# Nanobody variants against phosphoglycolate phosphatase

The target was phosphoglycolate phosphatase: MSYDSIRALFQGRWPALILFDLDGTLVDSVPDLTFAVDAMLRRMGRAPAGEENVRKWVGNGATMLLRRALANENGESESTADPQVGDALLQQAVQLFNEEYSHYNGTHARLYDGVVETLQDWRTEGAQLAVVTNKPKGFADPLLELLGIHSYFAMIIGGDCLPERKPHPAPLLYVAEQLHLPVSQTLMVGDSRNDVLAALAAGMRVIARRGGYNYGEPIEASHPDFVFDHYGRSGFV

The starting nanobody, numbered sequentially rather than by an antibody scheme, was: QLQLVESGGGLVQAGGSMRLSCAASRNTTGYPVGWHRQAPGKQRELVAKIFIDETNYADSVKGRFTISRDNTKNTVYLQMNSLKVEDTAVYYCAAFDFLDAEDYWGQGTQVTVSS

Modelled complex:
């Protein structure tokens, strides 16, 4: 049977509602970050970092990404060590990056492999799908349209839609309530402790993609019901 | 650290107008910025929000309040018209840095609408 690890969480049945995080779960955001970092670096008179370097540097928040870009660190280390950068230089970089990122966010990001196949399969099994992201809705909607997957989702909740954001359970509970679907038949799919903690507090099952943006920590430490490495049928056996 | 400073509050008669300013210590163009208010004994509520070209308003203020942004001054404004006694509250500016998962709040400015 396809997707056996999912069915096992629901006593052999299929969940009625599946909620997705966006960045790090469905969408590889590194291309957008790369354009913004490289635009920042160019304005500071520096050579571009390129996507390969930016990909090695992400995972600990935007400020750490910029420290690494300014230190010209190659991103080979998974260590917790911070590169040392002068305060004035970092402040300049943060300002320039924020300006550039406002133009690039939602423009060049890519789906992870197998996402479209998985969304199609999971809808065919009968689930309604929704997005619950801490990304502002004004960024999430154009991104989903660019990637051609907006129509799969019955509802999109951004980080600015409600007073509470993940890891608070309210956004997850809100979607279940609005769609009139039971918490006990709801699956959350994410990549960070924000997703796992929100789902557990909501009383929902949660699975997590390994390799997302989880503050430099293994996602297993947050105790999701299942951890997967890739989308597609082989990712959920 | 992003610093937000509200100004422009004070006493105004019902039916009057007032403009609040939220001065930011750096550019907030890439982040949602909102005005919130908290009346005595009530919970803080979102009043108006601006993000890029989108604005959103609480139902209680639609048609009366306008949020706007001047990026050359790193300032977000709340124009409040046709003020009611019910608009009396401390008004807070807040910005959401979704990239670092940080909320930044100003100290608040008092708006008092007299009947």
């Amino acid at each position: 049977m396809s997707y056996d690890s999912i069915r096992a969480l629901f006593q052999g049945r299929w969940p009625a509602l599946i909620l997705f995080d966006l960045d790090g779960t469905l969408v590889d955001s590194v291309p957008d970050l790369t354009f913004a970092v490289d635009a920042m670096l160019r304005r500071m008179g520096r050579a571009p970092a390129g996507e390969e370097n930016v990909r090695k540097w992400v995972g600990n928040g935007a400020t750490m990404l910029l420290r690494r870009a300014l230190a010209n660190e190659n991103g080979e280390s998974e260590s917790t060590a911070d590169p040392q950068v002068g305060d004035a230089l970092l402040q300049q970089a943060v300002q320039l990056f924020n300006e550039e990122y406002s133009h690039y966010n939602g423009t060049h990001a890519r789906l992870y492999d197998g996402v479209v196949e998985t969304l199609q399969d999971w809808r065919t099994e009968g689930a309604q799908l929704a997005v619950v992201t801490n990304k502002p809705k004004g960024f999430a909607d154009p991104l989903l349209e660019l990637l051609g997957i907006h129509s799969y989702f019955a509802m999109i909740i951004g980080g600015d839609c409600l007073p509470e954001r993940k890891p608070h359970p309210a956004p997850l509970l809100y979607v279940a309530e609005q769609l009139h679907l039971p918490v006990s038949q709801t699956l959350m799919v994410g990549d960070s402790r924000n997703d796992v903690l929100a789902a557990l507090a909501a009383g929902m099952r949660v699975i997590a993609r390994r390799g997302g943006y989880n503050y430099g920590e293994p996602i297993e430490a947050s105790h999701p019901d299942f951890v997967f490495d890739h989308y597609g049928r082989s990712g959920f056996v | 650290q992003l610093q937000l400073v509200e100004s422009g509050g004070g006493l105004v008669q019902a039916g009057g107008s007032m403009r609040l300013s939220c001065a930011a210590s750096r550019n907030t163009t890439g982040y949602p910025v909102g005005w919130h208010r908290q009346a005595p004994g009530k919970q803080r509520e979102l009043v108006a929000k601006i993000f890029i070209d989108e604005t959103n308003y609480a139902d209680s203020v639609k048609g009366r309040f306008t949020i706007s942004r001047d990026n050359t001054k790193n300032t977000v404004y709340l124009q409040m018209n046709s003020l009611k006694v019910e608009d009396t509250a401390v008004y807070y500016c807040a910005a959401f840095d979704f990239l670092d998962a940080e909320d930044y709040w100003g100290q608040g400015t008092q708006v008092t609408v007299s009947s």

All structures and binding outcomes here were computed, and none was measured.

## 1. L99→F

Judged against the starting design, the L99→F variant's predicted hold on the target was firmer. In CDR3, both leucine and phenylalanine rested against target A62, F97 and Y101, so the larger ring probably filled the same hydrophobic patch better. Binder N27 also picked up target Q95. This became the running best.

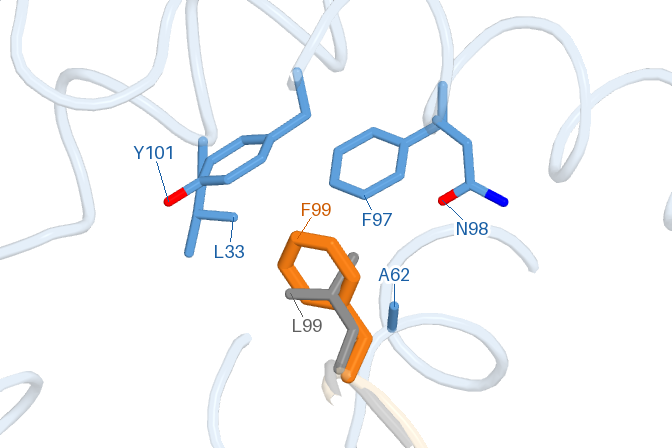
L99→F beside target A62, F97 and Y101, with the old side chain gray, the new one orange and target residues blue. These views use one predicted model apiece and draw its polar contacts as dashes; the text counts only contacts that most of the models share.

## 2. D100→Q

After D100→Q, the binder was predicted to bind tighter. The CDR3 aspartate had hydrogen-bonded to target T63 and the backbone of A62 and T63. Glutamine instead lay against target V94, and binder Y31 lost its hydrogen bond to target N98. Avoiding the cost of stripping water from a charged group may have outweighed those lost bonds. The change was kept.

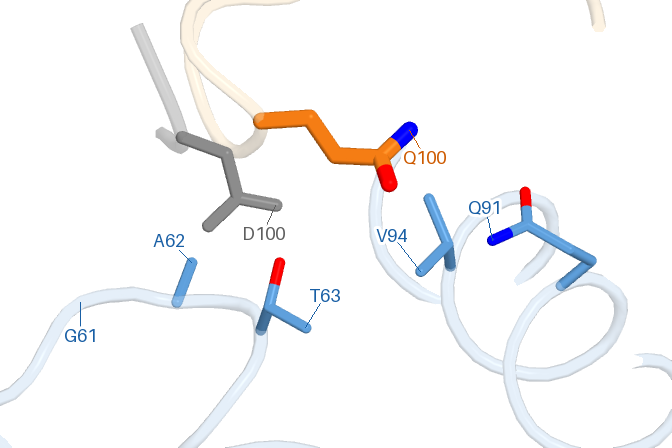
D100→Q near target A62, T63 and V94.

## 3. Q100→G

With Q100→G, the binder was expected to bind far less tightly than the running best. No reliable bound arrangement emerged. Glycine removed the side chain that met target V94 and may also have made CDR3 too flexible. Q100 stayed.

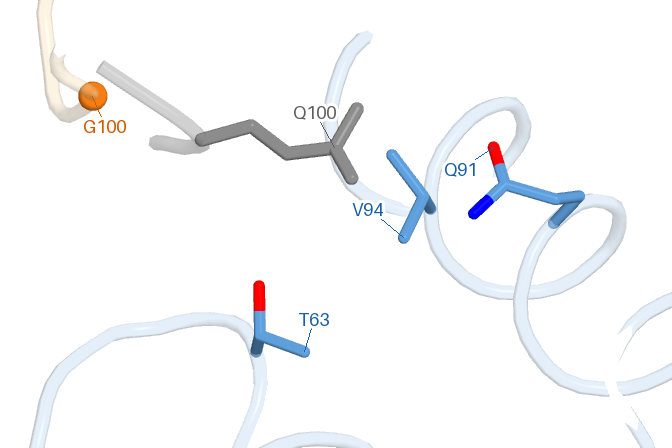
Q100→G laid onto the earlier design's pose, with target T63, Q91 and V94.

## 4. F99→I

The F99→I change seemed to hurt predicted binding badly. Isoleucine kept target A62 and F97 but lost Y101, while binder F98 shifted from target N134 and K135 to Y101 and F139. Binder Y31 regained its hydrogen bond, but that did not compensate. A short, beta-branched side chain probably fitted this patch poorly, and F99 remained.

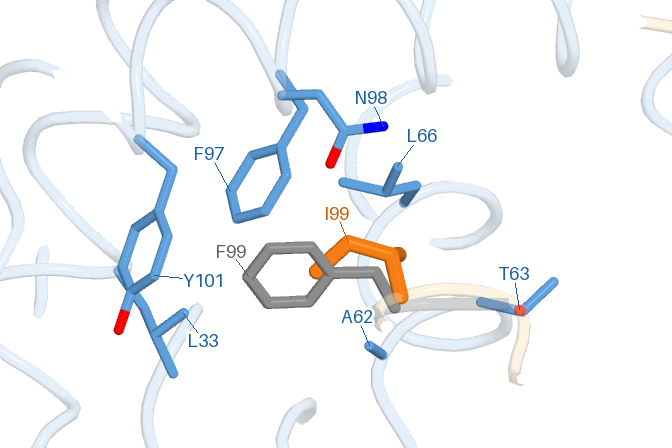
F99→I among target A62, F97 and Y101.

## 5. F51→L

Against the running best, the F51→L variant's modelled hold was far looser. The CDR2 phenylalanine had covered target P136, G138 and F139, whereas the leucine variant could not be placed with confidence. Proline and glycine offer surfaces that suit a flat ring, so hydrophobicity alone was apparently insufficient. The change was dropped.

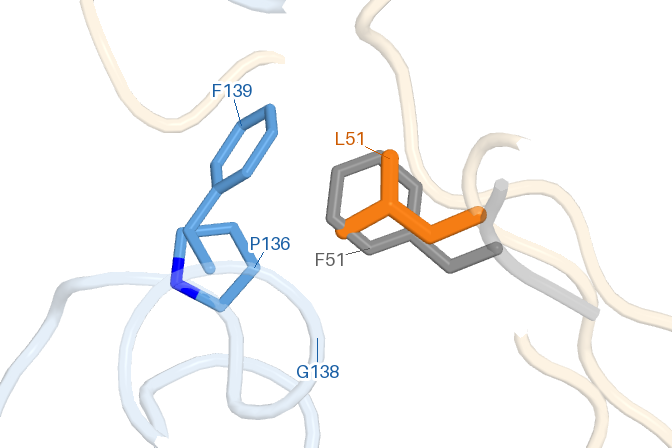
F51→L facing target P136, G138 and F139.

## 6. F99→Y

After F99→Y, the binder was predicted to bind much more loosely. Phenylalanine had nestled against target A62, F97 and Y101, but tyrosine gave no dependable complex. Its extra hydroxyl may have lacked room or a hydrogen-bonding partner in that largely nonpolar spot. F99 was retained.

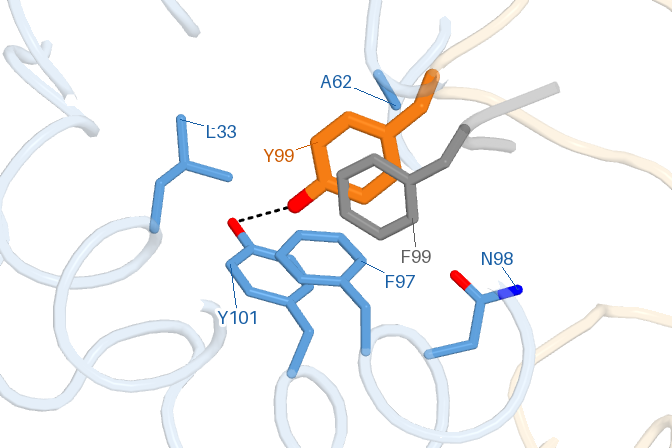
F99→Y alongside target A62, F97 and Y101.

## 7. Y31→D

With Y31→D, much weaker binding was expected. The CDR1 tyrosine had leaned on target N98, and the variant's position on the target was uncertain. Aspartate probably offered too little reach and surface while adding a charge that is costly to bury. Y31 stayed.

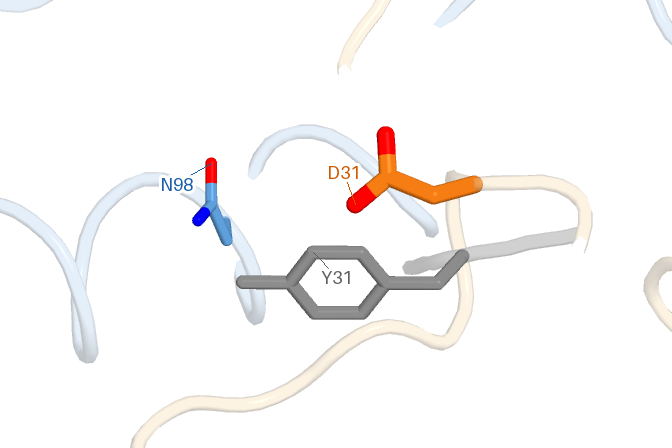
Y31→D next to target N98.

## 8. F98→W

The F98→W change seemed to help predicted binding. This CDR3 phenylalanine had touched target N134, K135 and P136. Tryptophan gave up N134 but added Y101 and F139, suggesting that its broader ring bridged the target's loop and neighbouring helices.

Elsewhere, binder R26 gained target Q95, binder Y31 recovered its hydrogen bond to target N98, and binder F99 traded target Y101 for L66. W98 joined F99 and Q100 in the running best.

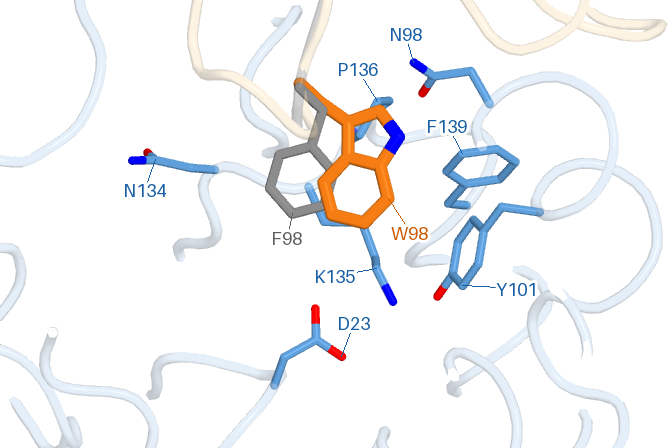
F98→W amid target Y101, N134, K135, P136 and F139.

## 9. F99→L

Compared with the new running best, the F99→L variant's computed hold was looser. Phenylalanine now reached target L33, A62, L66 and F97, of which leucine kept only A62 and F97. New hydrogen bonds, from the leucine's backbone to target T63 and from binder W98 to target N98, apparently could not repay the lost hydrophobic packing. F99 was kept.

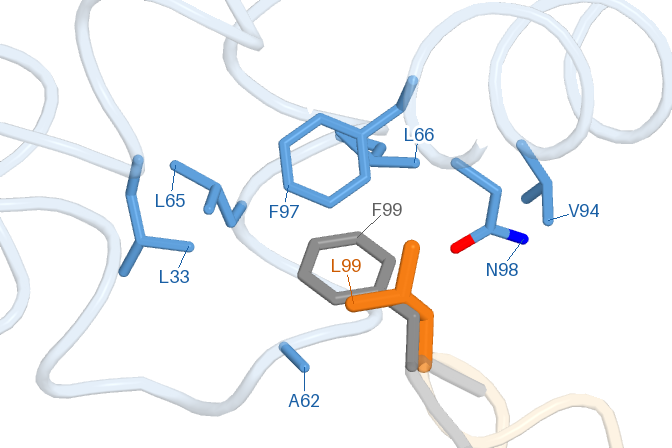
F99→L with target L33, A62, L66 and F97.

## 10. Q100→S

After Q100→S, the modelled binder likely bound more loosely. Glutamine had reached target V94, whereas serine only grazed target A62, and binder Y31 lost its hydrogen bond to target N98. Serine is also neutral and polar, so length probably mattered here too. Q100 remained.

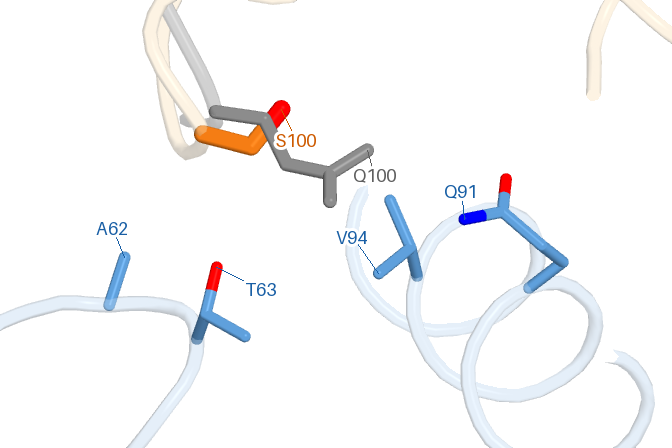
Q100→S near target A62, T63 and V94.

## 11. Q100→G

With Q100→G, this time alongside W98, the binder was again expected to bind far less tightly. The side chain that met target V94 was gone, and no convincing complex formed. The tryptophan evidently could not offset glycine here, and the change was discarded.

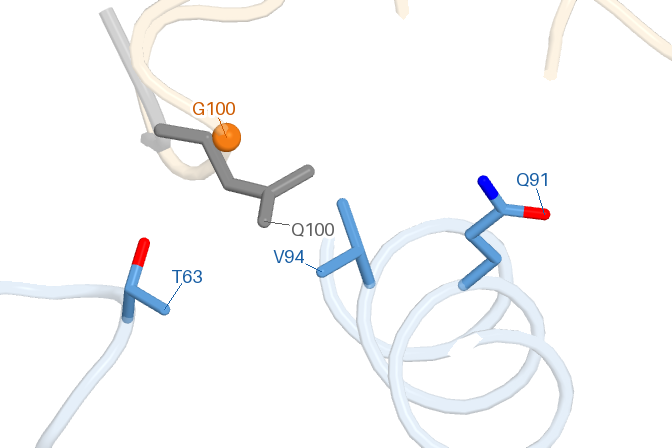
Q100→G beside target T63, Q91 and V94.

## 12. R26→K

The R26→K change seemed to do essentially nothing to predicted binding. Both residues rested on target Q95 from CDR1. Each is long and positively charged, so this contact apparently did not need arginine's guanidinium group. The running best kept R26.

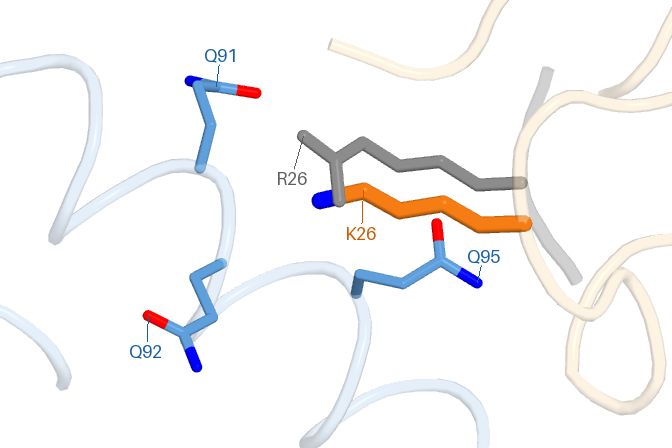
R26→K by target Q91, Q92 and Q95.

## 13. P32→I

Judged against the running best, the P32→I variant's predicted hold was far looser. The CDR1 proline had sat against target P136 and D160, and the variant yielded no trustworthy placement. Isoleucine may have crowded that spot or released a backbone shape that proline enforced. P32 stayed.

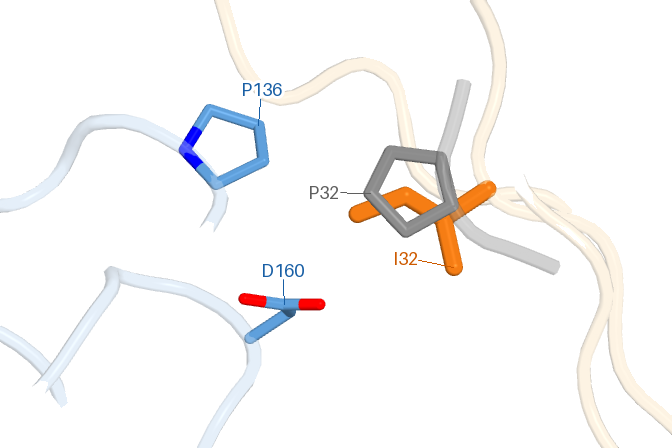
P32→I facing target P136 and D160.

## 14. F96→G

After F96→G, computed binding was much weaker. The CDR3 ring had lain across target loop residues G159, D160 and R165, and without it the binder could not be reliably positioned. Glycine probably left a gap and loosened the base of CDR3. F96 was retained.

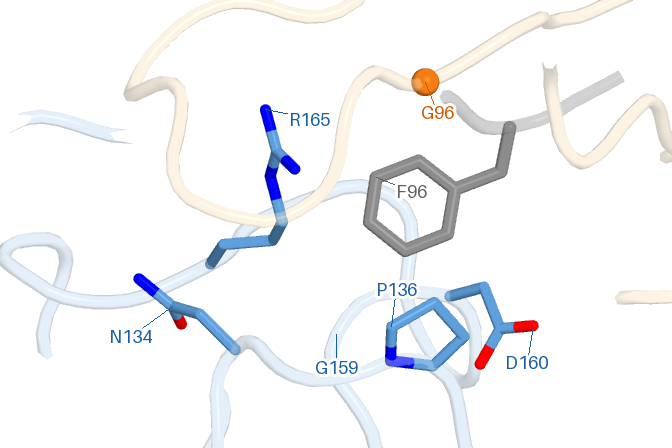
F96→G alongside target G159, D160 and R165.

## 15. T29→A

With T29→A, the binder was expected to bind less tightly. The CDR1 threonine had touched target E99, while alanine made no consistent target contact, presumably because it was too small. T29 stayed.

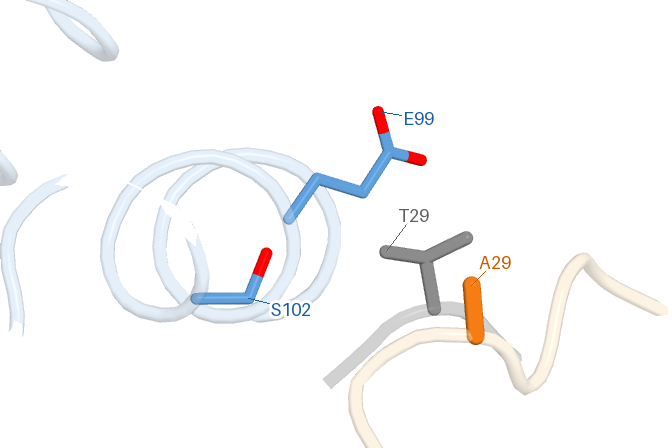
T29→A near target E99 and S102.

## The best design and what the predictions favored

The best design was variant 8, carrying L99→F, D100→Q and F98→W: QLQLVESGGGLVQAGGSMRLSCAASRNTTGYPVGWHRQAPGKQRELVAKIFIDETNYADSVKGRFTISRDNTKNTVYLQMNSLKVEDTAVYYCAAFDWFQAEDYWGQGTQVTVSS

Its predicted binding was far better than the start's, although confidence in its modelled interface was only moderate.

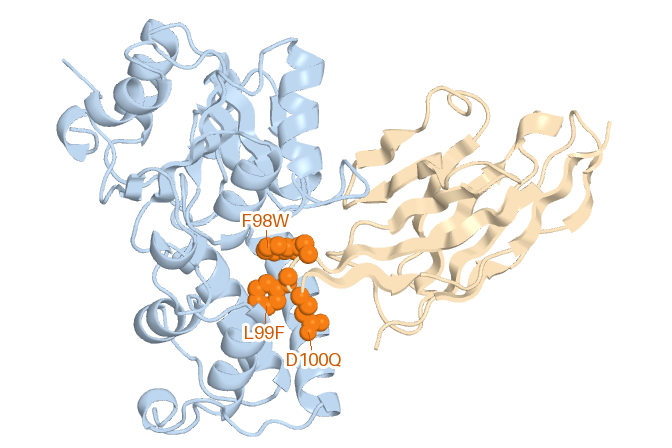
The whole final complex, with the target pale blue, the binder pale orange and the changed side chains W98, F99 and Q100 as orange spheres.

The predictions favored an aromatic CDR3. Binder F96 covered target G159, D160 and R165, binder W98 spanned target Y101, K135, P136 and F139, and binder F99 filled the hydrophobic patch around target A62 and F97. At binder position 100, long, neutral glutamine did best.

Around that core, they favored keeping the binder's aromatic Y31 and F51, rigid P32 and small, polar T29, while position 26 accepted arginine or lysine. Binder K49 and D103 formed salt bridges with target D160 and R165, respectively, but neither was varied.

They disfavored glycine at binder positions 96 and 100, leucine at 51, aspartate at 31, isoleucine at 32, and aliphatic side chains or tyrosine at 99. At positions 99 and 100, well-fitted packing appeared to count for more than extra hydrogen bonds.